Interviewer: The starting design is a 67-residue minibinder against a PilZ domain-containing protein from unclassified Candidatus Aminicenantes.

Target: MKNKNHQSPKRTVRPELTDGFHLPLPMEVEGKDAFGQNFKEKTSLTYISHYGSSFFLKTPVTLGEILRLSIDLPPKLTDNQPLKLILKGEVIFIENSRSQDGGRRVSTKFRSKYIIAPEKD

Starting binder: SKKEKIEKFIKFVEKLIKFLKKQIKKNEKKEEQGEMTEEERQMLGFMIFLLEILEEQLRDLLEELEQ

Structure prediction before any mutation:
Amino acid sequence: MKNKNHQSPKRTVRPELTDGFHLPLPMEVEGKDAFGQNFKEKTSLTYISHYGSSFFLKTPVTLGEILRLSIDLPPKLTDNQPLKLILKGEVIFIENSRSQDGGRRVSTKFRSKYIIAPEKD
Amino acid sequence: SKKEKIEKFIKFVEKLIKFLKKQIKKNEKKEEQGEMTEEERQMLGFMIFLLEILEEQLRDLLEELEQ
Repeated sequence: MKNKNHQSPKRTVRPELTDGFHLPLPMEVEGKDAFGQNFKEKTSLTYISHYGSSFFLKTPVTLGEILRLSIDLPPKLTDNQPLKLILKGEVIFIENSRSQDGGRRVSTKFRSKYIIAPEKD
Repeated sequence: SKKEKIEKFIKFVEKLIKFLKKQIKKNEKKEEQGEMTEEERQMLGFMIFLLEILEEQLRDLLEELEQ
């Protein structure tokens, strides 16, 4: 409904940007790097919505690659249970500049259902 | 058994849903009072987001149990 308020042709924020959350949560990313090799990297989430996420990644990846994301949920939201939000995302954007730590900001579009699961597997 | 594992996980998910609903209610009351920071508002939105995921996951688990 909120997208229909004015039908503005201007740069109204995309739904994922207006429905999203800027939460710096620890996470792990795994998949295939730009050289076809399996990788696993611990990093930090910068943004998440119903449709996608952004995080920093030092490992080079390519547009279109499907990555597995495992996001640590804040303990206060899980009754101190060590739970993860698990999903797959397709790389749709890679920032050209690197951060001070050498990582690039990567954005994904979600390609699977979300699963909340215990850390043990 | 597989059904026992699914039933155990359903009970776990149901407990977590109850916990989140309580936390959401507490925070909605705080929001109503106009005392919520931007960080707290982000967290409330995220709680509601997680609740939606858990409720869908619960529905899927219940469907699987019927097999």

How does it sit?

Designer: Binder helix 2 makes most contacts. Its Phe46 lies among target leucines, Phe49 meets target Phe21 and Tyr114, and Glu56 and Asp60 pair with target Lys113. Helix 1 covers the target's Leu77 to Leu83 stretch. All structures and binding effects here are computed estimates, not measurements.

Interviewer: Could F46L/E52R boost binding?

Designer: No, predicted binding falls. Binder Leu46 reaches target Pro74 but loses Phe21, Leu25 and Leu73, while binder Arg52 gives up glutamate's hydrogen bond to target His50. Either loss could matter.

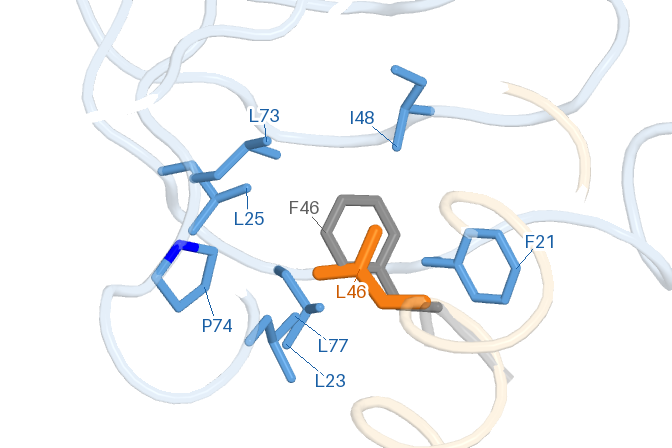
F46L near target Phe21, Leu25 and Leu73, with the old side chain gray, the new orange and target residues blue. Only one of the repeated predictions is pictured each time, with dashes for its possible hydrogen bonds; a bond that most other predictions lack is treated as absent in the text.

Interviewer: Does Q42T/L44Y compromise recognition?

Designer: No, modelled recognition improves, making this the current lead. Binder Thr42 trades a hydrogen bond to the target's His22 backbone for packing against Leu23, which may suit threonine's methyl group. Binder position 44 makes no lasting contact either way, though neither mutation is isolated.

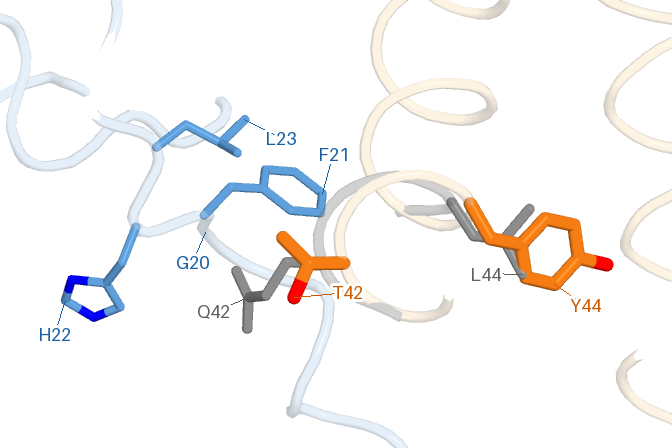
Q42T/L44Y with target His22 and Leu23.

Interviewer: Is F9M/F12L/F19T/L54A a gain or a loss?

Designer: A predicted gain, and the new current lead. Binder Leu12 keeps target Leu83 and adds Pro118, while binder Leu16 gains target Ile116. The binder's Met9 stays peripheral, and Thr19 and Ala54 shed packing. Smaller side chains may let the helices settle better.

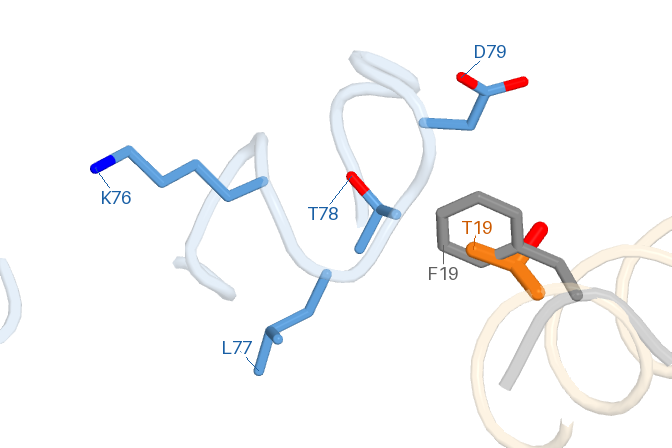
F19T beside target Leu77, Thr78 and Asp79.

Interviewer: How does E28R/L62E change affinity?

Designer: Predicted affinity stays about level, so neither is kept. Neither binder position engages the target steadily, before or after.

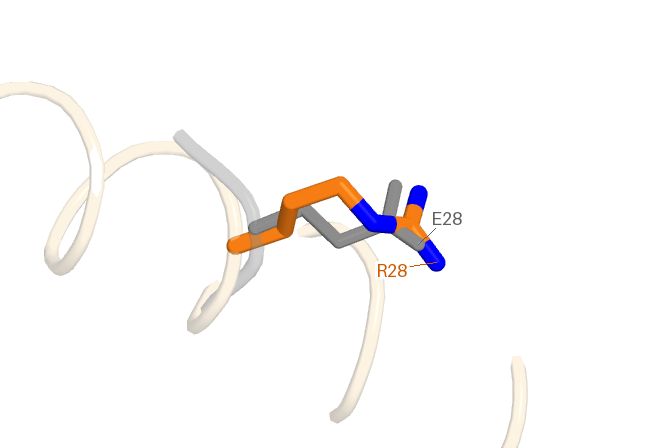
E28R, with no target residue nearby.

Interviewer: How does K15P/F46M/L50M/I53V compare with the current lead?

Designer: It is expected to underperform. Binder Met46 loses target Leu25, Leu73 and Pro74, and binder Val53 loses target Leu85, although binder Met50 adds target Leu77. Proline may also disturb helix 1.

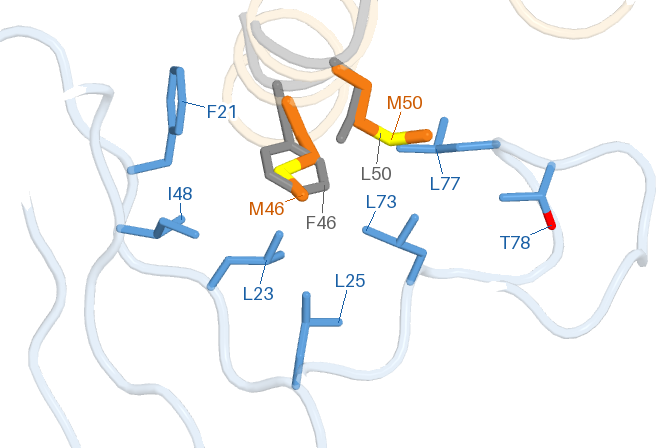
F46M/L50M among target Leu23, Leu25, Leu73 and Leu77.

Interviewer: Could K15Q/Q23R/L50R/E56G strengthen binding?

Designer: No, predicted binding drops sharply. The variant cannot be placed reliably, so its contacts are unknown. Plausibly, binder Arg50 brings charge against the oily target Leu73, while binder Gly56 forfeits the salt bridge to target Lys113.

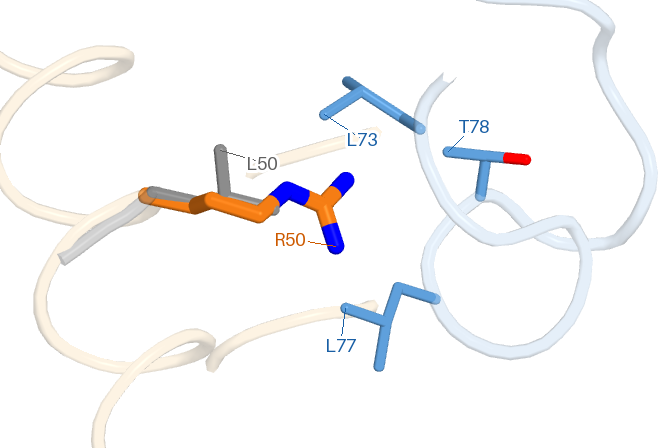
L50R laid onto the earlier pose, near target Leu73 and Leu77.

Interviewer: Does T19S/F46E/E56D/D60Q impair recognition?

Designer: Yes, severely in the prediction. Binder Glu46 loses target Leu25, Leu73, Pro74 and Leu77, a patch probably unsuited to charge. Both salt bridges to target Lys113 also go, although binder Gln60 hydrogen-bonds to it.

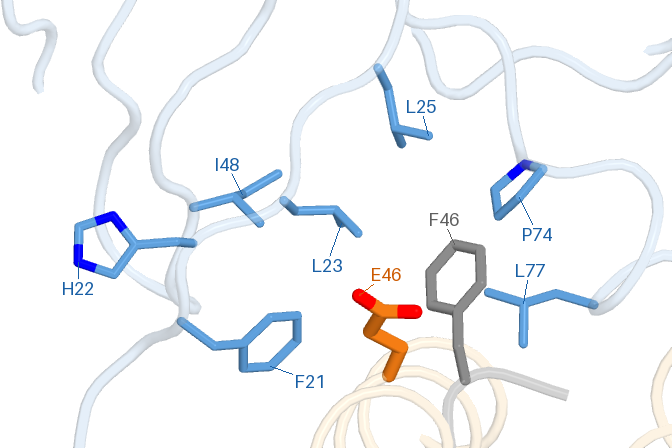
F46E near target Phe21, Leu23 and Leu25.

Interviewer: Would you call L12F/F46Y/F49L/D60P a gain or a loss?

Designer: A large predicted loss. Binder Leu49 loses target Phe21, Ser49 and Tyr114, and binder Tyr46 loses target Leu73 and Pro74. Binder Pro60 removes a salt bridge and may distort helix 2. The wider contacts of binder Phe12 do not compensate.

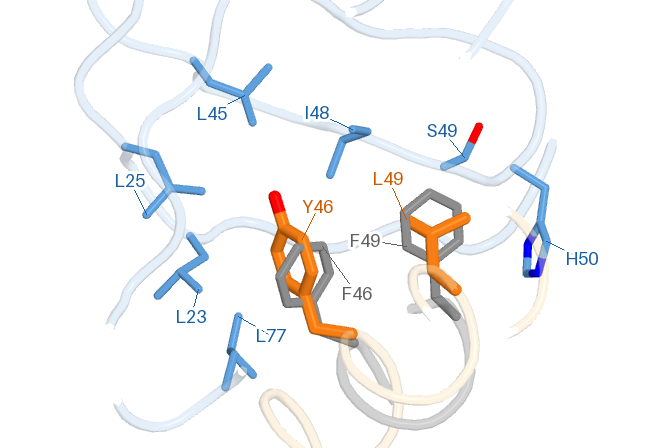
F46Y/F49L with target Leu23, Ile48 and His50.

Interviewer: What does L16V/F46Y do to affinity?

Designer: It lowers computed affinity. The shorter binder Val16 lets go of target Thr78 and Leu83. Binder Tyr46 gains target Phe21 but leaves Leu73, Pro74 and Leu77, perhaps because its hydroxyl fits poorly among hydrocarbons.

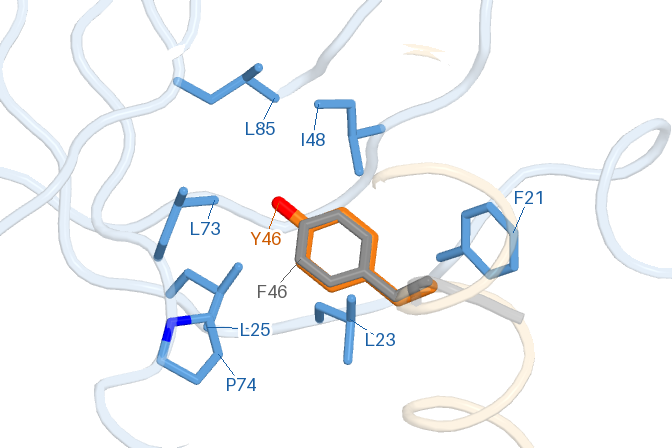
F46Y near target Phe21, Leu25 and Leu73.

Interviewer: Weigh F49N/L50I/E56P/Q57H against the current lead.

Designer: It is predicted to fall far behind. Binder Asn49 hydrogen-bonds to target His50 but loses Ile48, Ser49 and Tyr114. The binder's Pro56 drops a salt bridge, and its His57 lacks glutamine's hydrogen bond to the target's Ile116 backbone. Binder Ile50 keeps target Leu73.

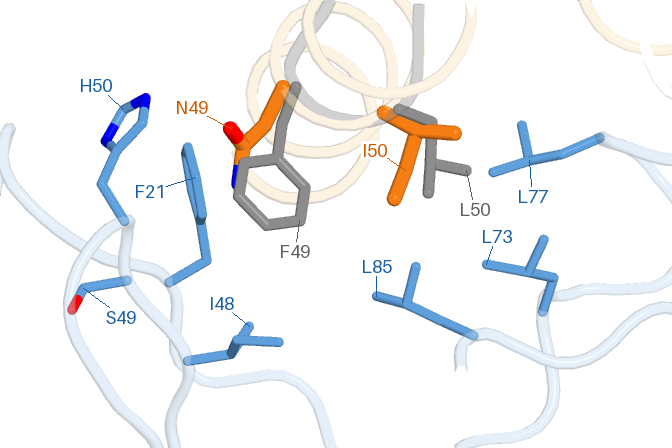
F49N/L50I with target Ile48, His50 and Leu73.

Interviewer: Could L16Q/M43F/M47I/Q57F improve binding?

Designer: No, modelled binding is much weaker. Binder Gln16 loses target Thr78 and puts a polar group against Leu83 and Ile116. Binder Phe57 cannot hydrogen-bond to the target backbone through its ring. Binder positions 43 and 47 keep their partners, so they seem less likely causes.

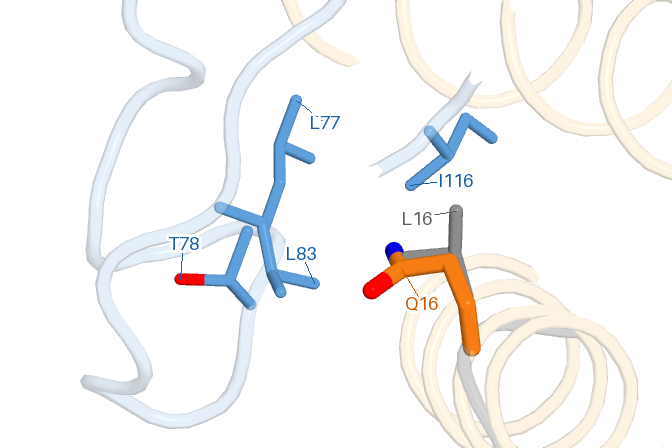
L16Q near target Thr78, Leu83 and Ile116, with the old binder laid onto the new pose.

Interviewer: Does L12I/L20M/F49R/L50F compromise recognition?

Designer: Yes, predicted recognition suffers greatly. Binder Arg49 retains only target His50, and binder Ile12 loses target Pro118. Extra packing by the binder's Met20 and Phe50 apparently cannot make up for this.

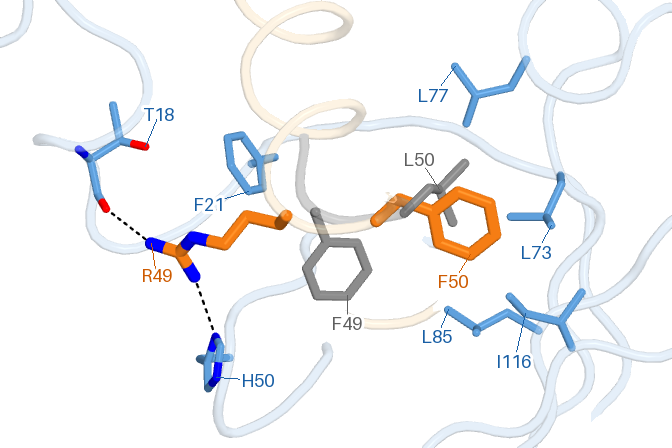
F49R/L50F near target His50 and Leu73, with the old binder laid onto the new pose.

Interviewer: Is K5Y/E7K a gain or a loss?

Designer: A predicted wash, so the current lead stays. Old and new side chains alike lack stable target contacts.

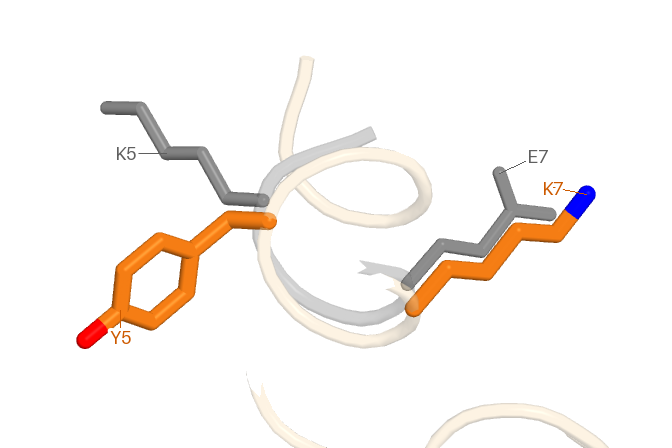
K5Y/E7K, with no target residue close by.

Interviewer: How does K15R/L16V/F49D/Q57R affect affinity?

Designer: Expected affinity falls. Binder Arg15 gains a salt bridge to target Asp79, but binder Asp49 loses target Ile48, Ser49 and Tyr114. The binder's Val16 keeps only target Thr78, and binder Arg57 loses the backbone hydrogen bond. Those losses seem to outweigh the new charge pair.

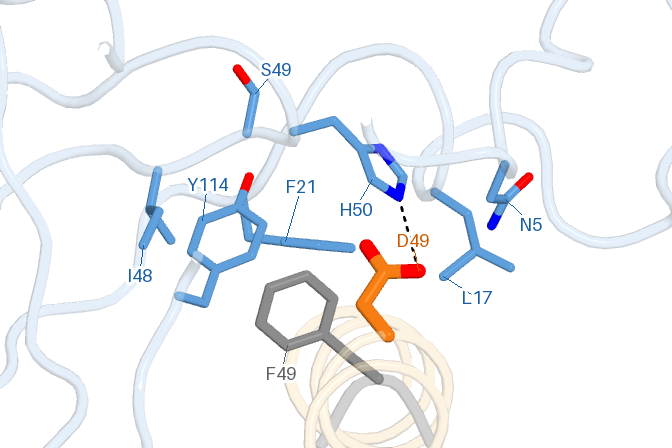
F49D among target Phe21, Ile48, His50 and Tyr114.

Interviewer: How does L20F/E52D/A54E/E56L fare against the current lead?

Designer: It underperforms in the prediction. The shorter binder Asp52 loses the hydrogen bond to target His50, and binder Leu56 cannot pair with target Lys113. Binder Glu54 now rests against target Ile116, while binder Leu16 loses that contact.

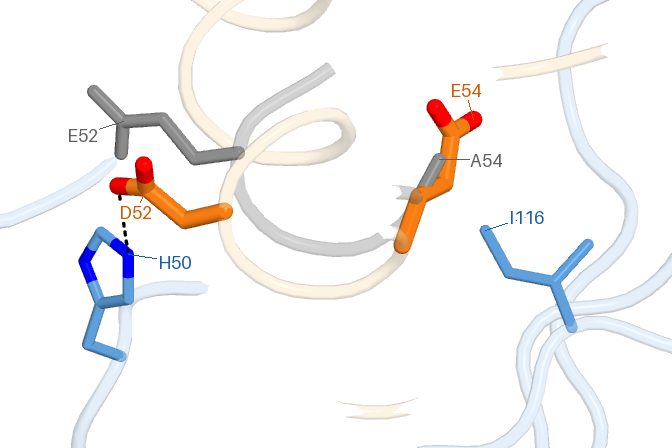
E52D/A54E with target His50 and Ile116.

Interviewer: Could K15A/L16F/L50M/I53V boost binding?

Designer: No, predicted binding stays about level, and the current lead stands. Binder Phe16 adds target Leu73 and Leu77, while binder Met50 picks up target Leu85 as binder Val53 releases it. More contact need not help. Since L50M/I53V is tolerated here, K15P or F46M more likely explains the earlier round containing that pair.

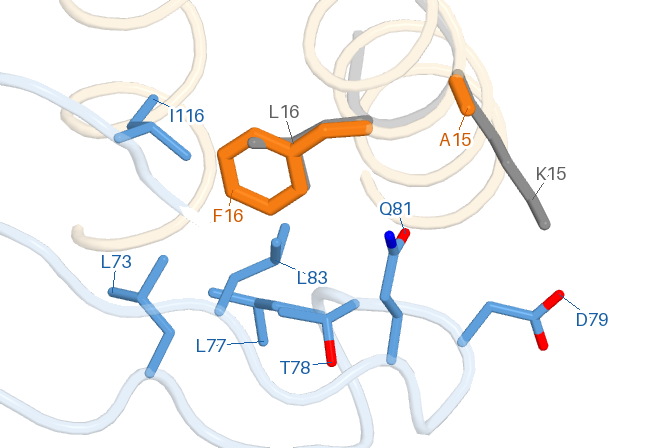
L16F/K15A near target Leu77, Thr78 and Leu83.

Interviewer: Does K15Q/F46L weaken recognition?

Designer: Yes, modelled recognition declines. Binder position 15 only grazes the target either way, whereas binder Leu46 again loses target Leu25 and Leu73. This suggests that phenylalanine's reach matters as well as its oiliness.

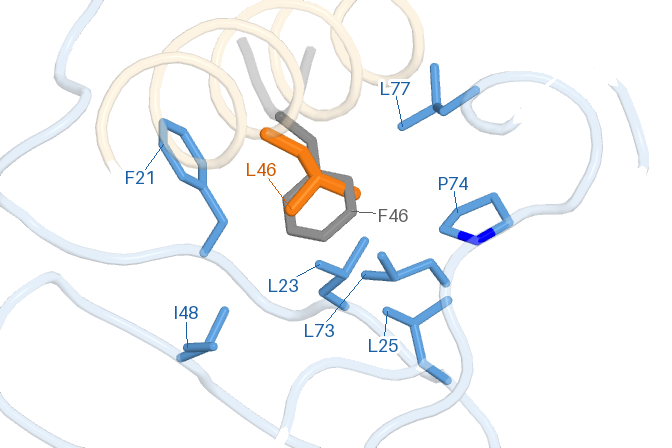
F46L beside target Leu23, Leu25 and Leu73.

Interviewer: Is L12Y/L16R/L20Q/I53E a gain or a loss?

Designer: A large computed loss. Binder Glu53 hydrogen-bonds with target His50 and Tyr114 but leaves Leu85 and Ile116. Binder Arg16 keeps only target Leu83, and the binder's Tyr12 and Gln20 make little or no contact. Polar groups seem ill suited to this hydrophobic surface.

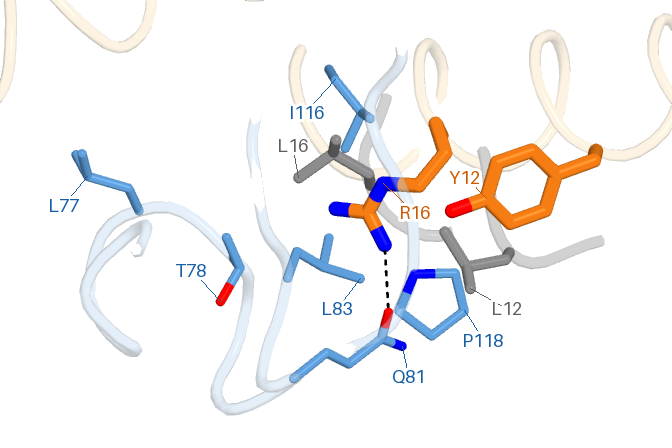
L16R/L12Y near target Leu83, Ile116 and Pro118.

Interviewer: Which design is best overall?

Designer: The one combining Q42T/L44Y with F9M/F12L/F19T/L54A. It is predicted to bind far better than the start, with a confidently modelled interface.

Final binder: SKKEKIEKMIKLVEKLIKTLKKQIKKNEKKEEQGEMTEEERTMYGFMIFLLEIAEEQLRDLLEELEQ

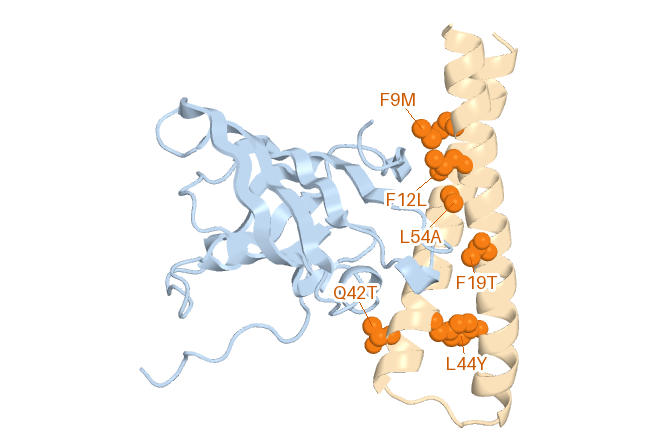
The final complex, target pale blue and binder pale orange, with side chains changed from the start as orange spheres.

Interviewer: What does this target want from a binder?

Designer: Mutations always come in groups here, so individual preferences are inferences. The predictions favor phenylalanine at binder position 46, for the target's leucine patch, and at 49, for target Phe21, Ile48 and Tyr114. They favor hydrophobic residues at binder positions 12, 16, 50 and 53, with some latitude in shape, alongside the compact Thr19, Thr42 and Ala54.

At the edges, they favor binder Glu52 for target His50, binder Gln57 for the target's Ile116 backbone, and binder Glu56 and Asp60 for target Lys113. They disfavor replacing either phenylalanine, putting polar or charged groups into the hydrophobic face, and placing proline within the helices.